# Binder edits against the archaeal UPF0179 protein DRN89_00065

## Target and site

The target is UPF0179 protein DRN89_00065, an archaeal member of an uncharacterized protein family. The chain modelled here may be one domain of it.

Target sequence: MSEKKITTFVGEAQAIEGLTFVFVGKTTECDECKLKPVCIDNLEKGRVYRVVSVKDKVHSCPIHKDHVRLVEVEIAPIDVLIDPNLAYEGAIITFTPLLCHEERCKYYRYCHPPGLNPGEKCRIIKVKKKVQCPIDGVLMKATVIPQL

The binder is a 75-residue minibinder.

Starting binder sequence: NELLKVYHYIKYLTDLYNQPYNPEDEVAKKMKKRLRKQIRKILKYVKEKGLEEKLLEIPEYKEAYEIAKEILKNQ

The two are predicted to dock like this:
Amino acid sequence: MSEKKITTFVGEAQAIEGLTFVFVGKTTECDECKLKPVCIDNLEKGRVYRVVSVKDKVHSCPIHKDHVRLVEVEIAPIDVLIDPNLAYEGAIITFTPLLCHEERCKYYRYCHPPGLNPGEKCRIIKVKKKVQCPIDGVLMKATVIPQL
Amino acid sequence: NELLKVYHYIKYLTDLYNQPYNPEDEVAKKMKKRLRKQIRKILKYVKEKGLEEKLLEIPEYKEAYEIAKEILKNQ
């Protein structure tokens, strides 16, 4: 199973293979930039992407003081906590995390992951391990990819 | 508008630095090191060009600028 690779430009700090980041969108300066179709319009605001290759090509940018660099990205896998009864590799599930207000929980970010909203469908690509949630009992740590 | 562009760049750097990441993610640590270098450079540029007072006059610009300074204090 292959994920779609997207060519885009990122700042030099982000031009690292394996980096994941949340795409936050454009600034008004981007509206006049000729790169907008290949820099901004090809990504979805709020989604997490992973850099899969870094290219030699650079380009000037109205915002970045040095330059932006050409990379390939893909939609990033996201680690989450899910119901163990749904935790089968290859399965498509609806992400339904427990509404928990405990921000000090060491698993908080797996119930409130960036790049995946409650109610969205995702595919399980790896089942990792069970964890004990003091509120919801046994949950399963898994890696998923949002289904667009 | 030079001031707006500087604000947007500072905002980009600080927002990216503060995104949630796995503490064990070595790639994210490398990115953050690069970001601190870029933040240091843009803050130096701000002072050299006399833009600091102008950034402090606008609440959103001030907030981004102060976050950038706080990031560098943790080096």
């Amino acid at each position: 199973m292959s994920e779609k690779k997207i060519t885009t430009f990122v700042g030099e700090a982000q031009a690292i293979e394996g980096l994941t980041f949340v795409f936050v969108g454009k600034t008004t300066e981007c509206d006049e930039c000729k790169l907008k179709p290949v820099c901004i319009d090809n990504l979805e605001k709020g989604r997490v992407y992973r850099v899969v290759s870094v290219k030699d090509k650079v380009h000037s940018c109205p915002i970045h003081k040095d330059h932006v660099r050409l990379v390939e990205v893909e939609i990033a896998p996201i680690d989450v906590l899910i119901d163990p009864n749904l935790a089968y590799e290859g399965a498509i599930i609806t992400f339904t995390p427990l509404l928990c207000h405990e921000e000090r929980c060491k698993y908080y970010r797996y119930c409130h992951p960036p790049g995946l909203n409650p109610g969205e469908k995702c595919r399980i690509i790896k089942v990792k391990k069970k964890v004990q949630c003091p509120i919801d009992g046994v949950l399963m740590k898994a890696t998923v990819i949002p289904q667009l | 508008n030079e001031l707006l562009k500087v604000y947007h760049y500072i905002k980009y750097l600080t927002d990216l630095y503060n995104q949630p990441y796995n503490p064990e993610d070595e790639v994210a640590k490398k990115m953050k090191k690069r970001l601190r270098k870029q933040i240091r450079k843009i803050l130096k540029y701000v002072k050299e060009k006399g833009l600091e007072e102008k950034l402090l006059e606008i609440p959103e610009y001030k907030e981004a600028y102060e976050i950038a300074k706080e990031i560098l204090k943790n080096q």

The structures and the effects on binding are all computed from predicted models, and no experiment has confirmed any of them.

The site on the target is mixed. The stretch from G11 to V22 supplies nonpolar surface (A13, I16, L19, V22) beside polar E12 and Q14. T27, T28 and E29 form a second patch, and the loop from P62 to D66 adds charged K65 and D66. V48, R109 and P114 lie near V22. The binder meets this surface with helix 1, helix 2 and the loop between them. Each trial below applies its edits to the current lead, which at first is the starting design.

## Trial 1: L4->Y, Y9->H, V27->T

Together, these edits are predicted to diminish binding greatly, so the current lead stays. On helix 1, L4 hardly meets the target, while Y4 rests against target E29. H9 keeps Y9's contacts with target H64 and K65 but loses I63. On helix 2, T27 still touches target I16, G18 and L19, as V27 does. Binder K5 and H8 both lose E29. A likely factor is polarity: threonine suits this nonpolar patch less well than valine.

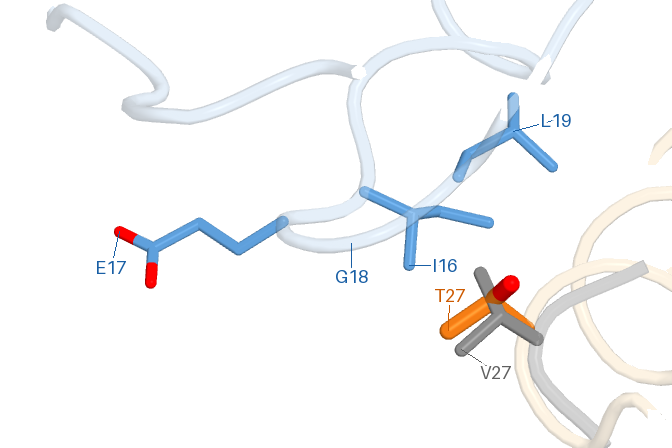
Close-up of V27->T, with the old side chain gray, the new one orange and target residues I16, E17, G18 and L19 blue. These views use one predicted model apiece and draw its polar contacts as dashes; some don't hold up in repeat predictions, and the text doesn't count them.

## Trial 2: Y9->W, Y12->S, Q19->W

This set is expected to reduce affinity, and none of it is kept. W9 holds target H64 and K65 but gives up I63. Y12, also on helix 1, hydrogen-bonds to target Q14 and lies against Q14 and H64; S12 makes only marginal contact nearby. In the loop, W19 gains target P114 yet loses Q19's hydrogen bond to the backbone of V22. Serine's small size probably leaves the Q14 area poorly filled.

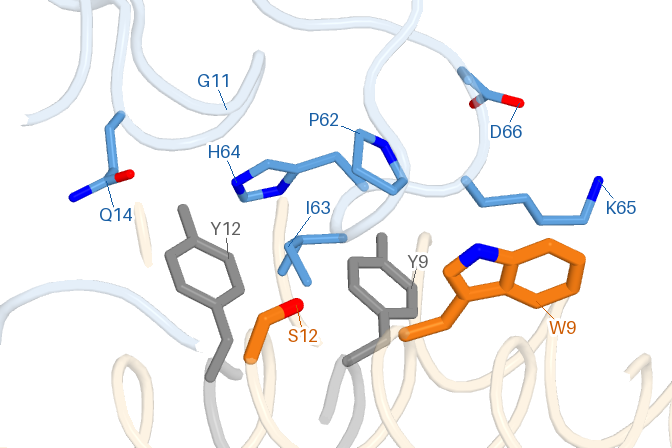
Close-up of Y9->W and Y12->S near target residues Q14, I63, H64 and K65.

## Trial 3: V27->M, K30->M, M31->F

A large drop in affinity is expected from this helix 2 combination, and the current lead is unchanged. The direct contacts do not explain it: M27 and M30 touch the same target residues as before, and F31 adds target Q14 and F21 to A13 and L19. The losses lie elsewhere, where Y12 and L16 leave Q14 and R34 drops a hydrogen bond to the backbone of A15. Perhaps the larger side chains at 27 and 31 crowd the helix.

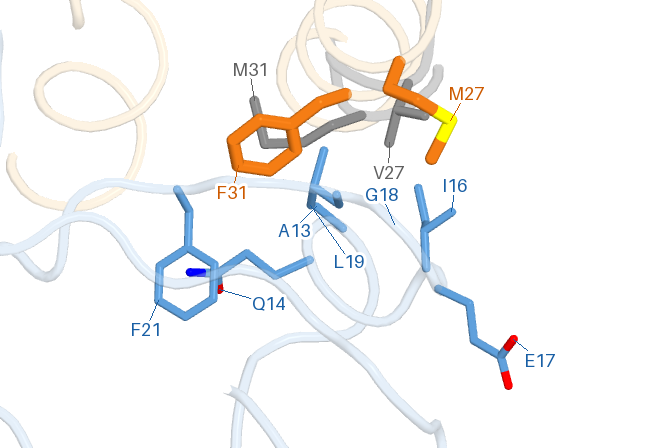
Close-up of V27->M and M31->F near target residues A13, Q14, I16, L19 and F21.

## Trial 4: K5->Y, Y12->V

Binding is predicted to diminish greatly with this helix 1 pair, which is not adopted. K5 sits against target E29, whereas Y5 turns to P62, I63 and K65 and hydrogen-bonds to the backbone of K65. V12 touches only target I63, so the hydrogen bond to Q14 and the contact with H64 disappear. Valine has no polar group to offer Q14, which may outweigh what Y5 gains.

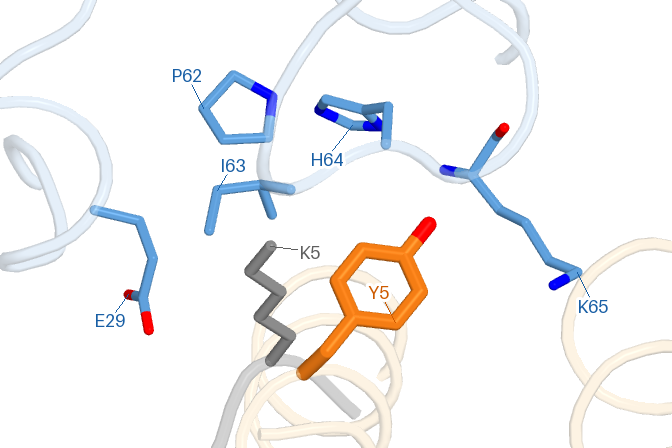
Close-up of K5->Y near target residues E29, P62, I63 and K65.

## Trial 5: Q19->F, V27->P, Q38->R

This combination is predicted to boost binding, and all three edits carry forward into a new current lead. In the loop, F19 swaps the hydrogen bond to V22's backbone for contact with target V22 and P114. P27, on helix 2, keeps target G18 and L19 but releases I16. Further along that helix, R38 replaces Q38's hydrogen bond to target D66 with a salt bridge and also reaches E12. Opposite charge at D66 is a plausible contributor, though no edit is isolated.

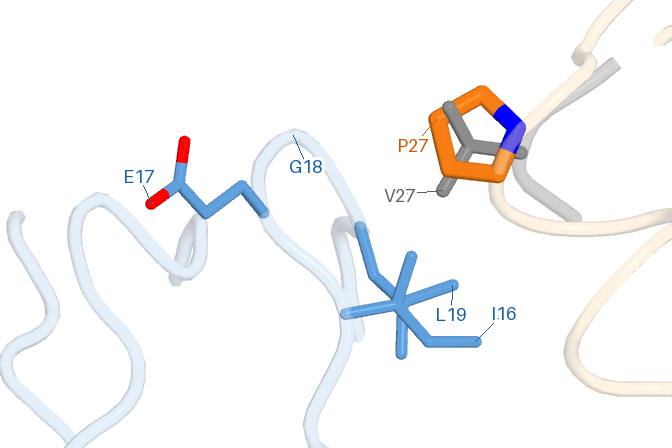
Close-up of V27->P near target residues I16, G18 and L19.

## Trial 6: Y21->N, M31->Q

The pair is expected to reduce affinity sharply, leaving the current lead in place. Loop residue Y21 lies against target L19 and T20 and hydrogen-bonds to T20's backbone; N21 has no lasting contact. On helix 2, Q31 gives up M31's contact with target A13 for a hydrogen bond to that residue's backbone, and keeps L19. The loss of a large aromatic side chain at 21 is the likelier problem, but the two edits are not separated.

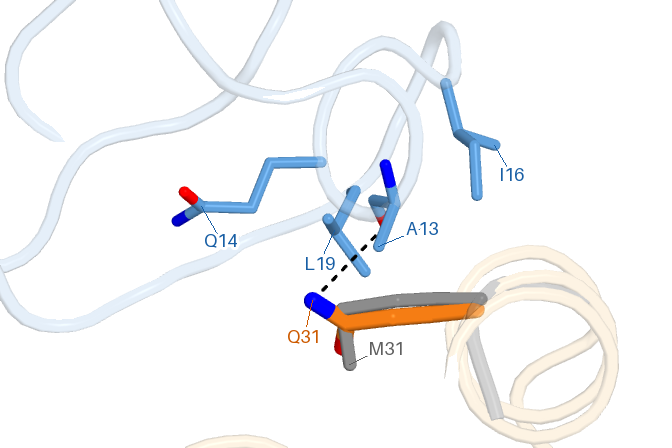
Close-up of M31->Q near target residues A13, Q14, I16 and L19.

## Trial 7: L16->Q, M31->S

Predicted binding is essentially unchanged, and the current lead is retained. On helix 1, Q16 still sits against target Q14 and adds a hydrogen bond to it. S31 keeps target L19 and exchanges contact with A13 for a hydrogen bond to A13's backbone. Elsewhere, Y21 loses its hydrogen bond to T20 and R38 loses contact with E12. New polar contacts may roughly offset the lost nonpolar ones.

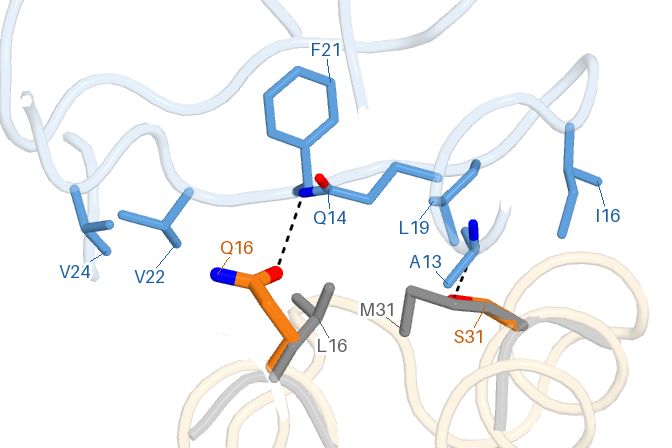
Close-up of L16->Q and M31->S near target residues A13, Q14 and L19.

## Trial 8: Y12->F, F19->M, P27->I

These three edits are predicted to diminish binding by a large margin, and none is carried forward. F12 keeps target H64 but loses Q14. M19 only grazes target V22 and no longer meets P114. I27 actually gains target I16 while holding G18 and L19, so its contacts do not account for the result. One inferred cost is at 12, where phenylalanine lacks the hydroxyl that lets tyrosine hydrogen-bond.

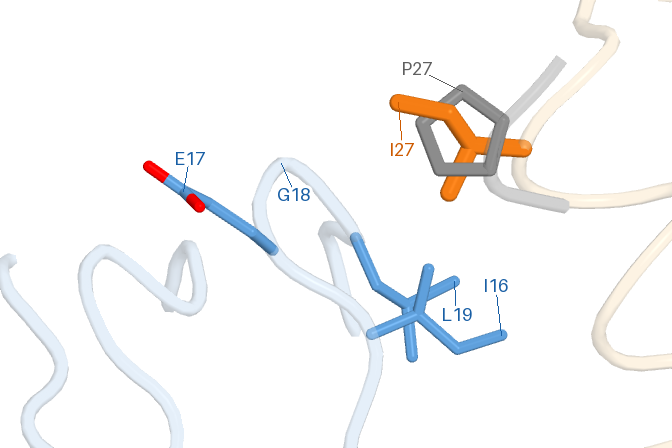
Close-up of P27->I near target residues I16, G18 and L19.

## Trial 9: Y9->L, N22->L, R34->V

A severe loss of affinity is expected here, and the current lead remains. L9 touches target H64 alone, without I63 or K65. L22, in the loop, makes only slight contact with target T20. On helix 2, R34 hydrogen-bonds to the backbones of target E12 and A15, while V34 merely rests against A13. The whole binder also shifts, so the effects cannot be assigned individually. Valine's inability to replace arginine's polar contacts is one probable cost.

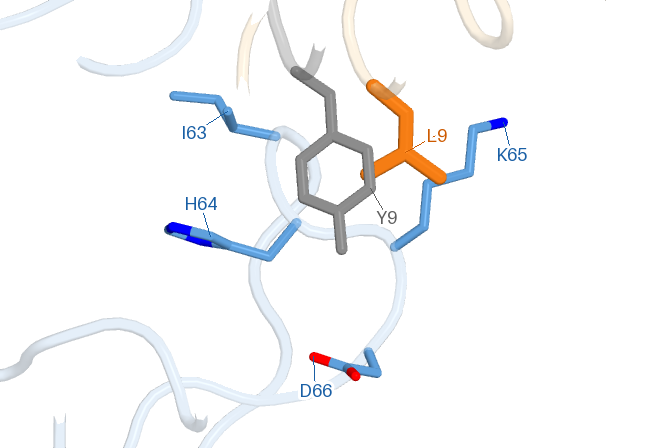
Close-up of Y9->L near target residues I63, H64 and K65.

## Trial 10: F19->H, Y45->F

Together, these edits are expected to enhance affinity, and both carry forward into a new current lead. H19 has no stable contact with the target, unlike F19, which meets V22 and P114. Its loop neighbor Y21 now covers target V22, V48 and P114, though it loses its hydrogen bond to T20's backbone. On helix 2, F45 keeps Y45's contact with target K65. The smaller histidine may leave more room for Y21.

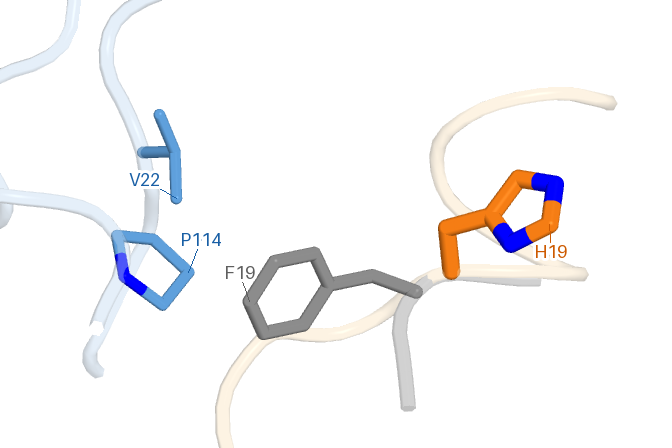
Close-up of F19->H near target residues V22 and P114.

## Trial 11: K5->Y, Y21->M

This pair is predicted to diminish binding greatly, and the current lead holds. Y5 still sits against target E29. M21 reaches target T20, F21, V22, V48 and P114, but loses R109, including the hydrogen bond that Y21's backbone makes to it. Contact is therefore broad yet insufficient. Methionine also lacks tyrosine's aromatic ring, which may matter in this pocket.

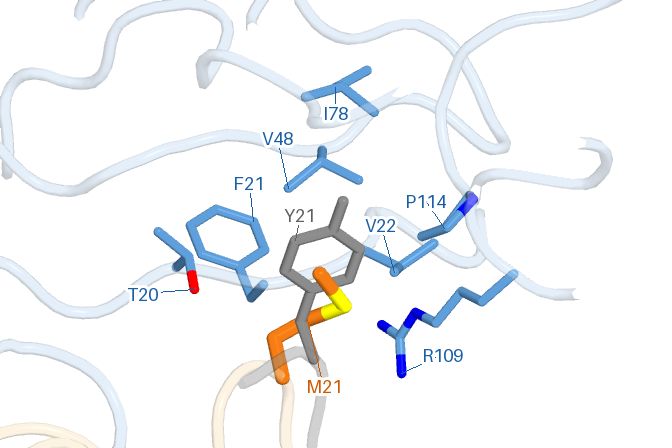
Close-up of Y21->M near target residues T20, V22, V48, R109 and P114.

## Trial 12: K5->E, R38->M

The two edits are expected to reduce affinity, and neither is adopted. E5 leaves target E29 and forms a salt bridge with K65. M38 touches target A13 but gives up both the salt bridge to D66 and the contact with E12. Binder H8, Y9 and Y12 each lose a contact as well. An uncharged methionine cannot pair with D66, a reasonable partial explanation.

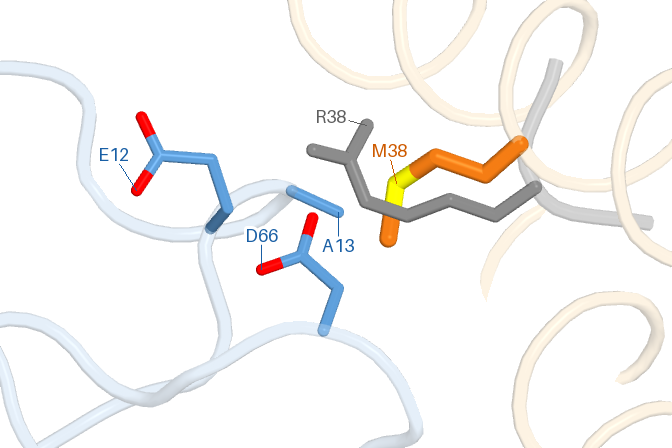
Close-up of R38->M near target residues E12, A13 and D66.

## Trial 13: R34->V, F45->K

Predicted binding falls heavily with this helix 2 pair, so the current lead is kept. As in trial 9, V34 retains only target A13 and loses the hydrogen bonds to the backbones of E12 and A15. K45 has no steady contact, whereas F45 lies against target K65. Like charges at K45 and K65 probably disfavor that approach.

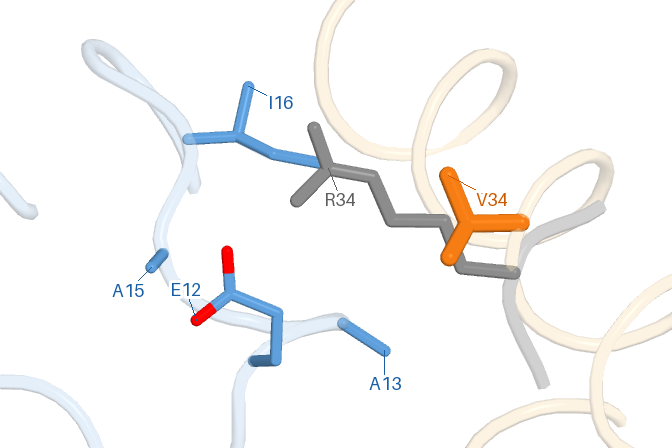
Close-up of R34->V near target residues E12, A13, A15 and I16.

## Trial 14: K5->M, Y12->K, A28->R

This set is predicted to diminish binding severely, and it is rejected. The binder's placement is too uncertain for the new contacts to be read. In the current lead, K5 meets target E29, Y12 bonds to Q14 and A28 only brushes L19. Losing the positive charge opposite E29 may contribute, but nothing here separates the three edits.

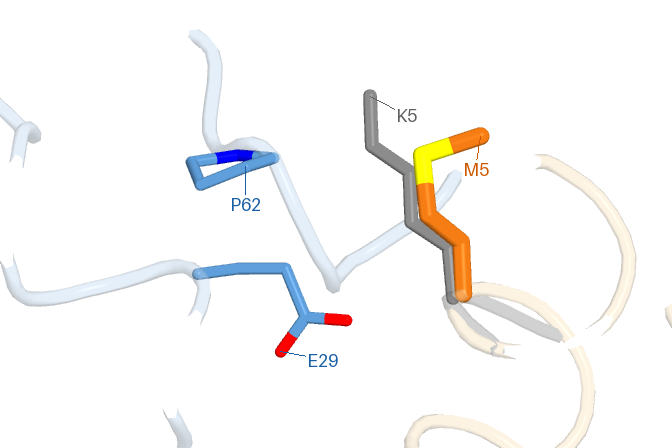
Close-up of K5->M, laid onto the earlier design's pose, near target residues E29 and P62.

## Trial 15: H8->K, Y12->F

Affinity is expected to drop by a wide margin with these helix 1 edits, and the current lead stands. H8 hydrogen-bonds to target E29 and sits against T27 and E29; K8 only skims T28. F12 has slight contact with target Q14 and none with H64. The missing hydroxyl at 12 again offers a plausible reason, alongside the loss at 8.

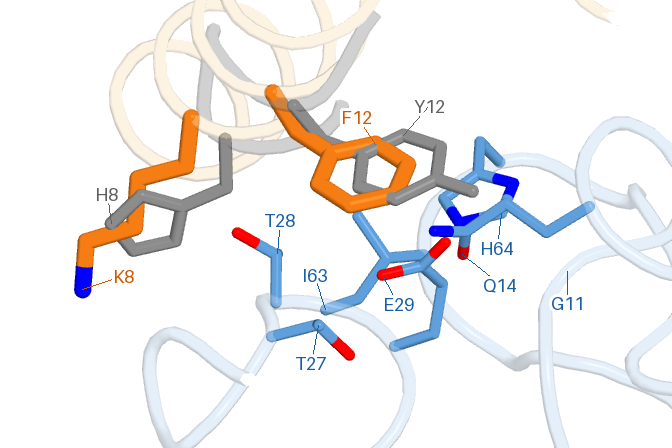
Close-up of H8->K and Y12->F near target residues Q14, T27, T28, E29 and H64.

## Trial 16: H8->R, N22->L

The pair is predicted to weaken binding greatly, and the current lead is again unchanged. R8 forms a salt bridge with target E29 and a hydrogen bond to T28, so position 8 looks well satisfied. L22, however, loses N22's hydrogen bonds to target T20 and R109, and Y9, Y12 and Y21 each lose a contact. Nonpolar leucine cannot replace asparagine's polar side chain, a likely part of the cost.

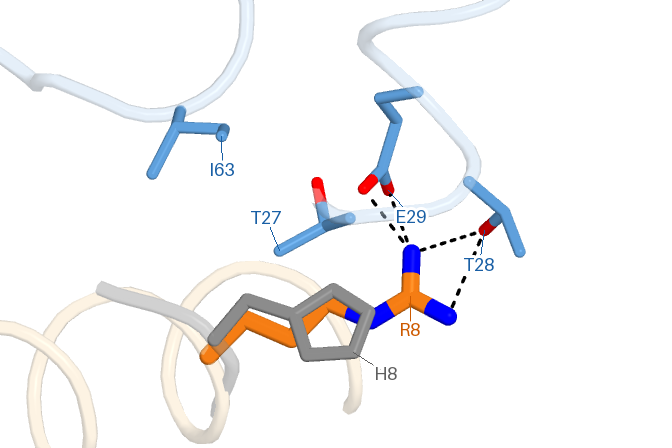
Close-up of H8->R near target residues T27, T28 and E29.

## Final design

The overall best is the lead from trial 10. It differs from the start by Q19->H, V27->P, Q38->R and Y45->F, and is predicted to bind far better than the starting design.

Final binder sequence: NELLKVYHYIKYLTDLYNHPYNPEDEPAKKMKKRLRKRIRKILKFVKEKGLEEKLLEIPEYKEAYEIAKEILKNQ

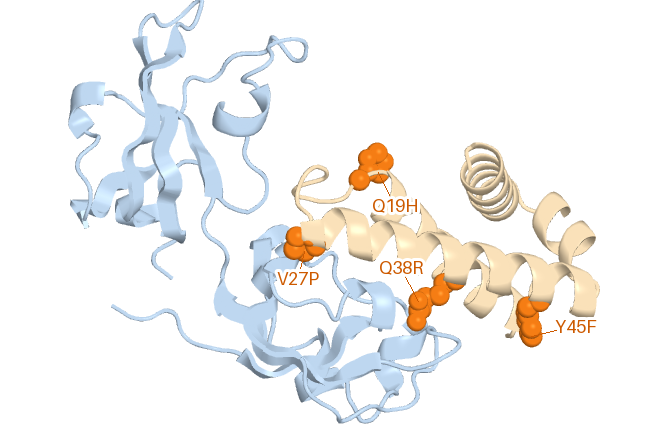
The whole final complex, with the target pale blue, the binder pale orange and the side chains that differ from the start shown as orange spheres.

## What this target wants from a binder

The predictions favor a helix 1 face built from K5, H8, Y9 and Y12. Y12 has the broadest support: serine, valine, phenylalanine and lysine all appear in losing sets, consistent with a need for both an aromatic ring and a hydroxyl near target Q14 and H64. Y9 likewise outlasts histidine, tryptophan and leucine. At 5 and 8, charge alone is a poor guide, since new salt bridges there accompany losses.

In the loop, the predictions favor tyrosine at 21 against target V22, V48 and P114, and polar asparagine at 22 near T20 and R109. Position 19 need not touch the target itself.

On helix 2, they favor arginine at 34 for the backbones of E12 and A15, arginine at 38 opposite D66, and an aromatic residue at 45 over K65. Proline at 27 belongs to an improving set, while threonine, methionine and isoleucine do not. Positions 16 and 31 tolerate a joint polar change.

The edits to avoid are nonpolar replacements at 22, 34 and 38, and lysine at 45. Because every trial combines edits, these remain lessons about likely contributors, not proven single causes.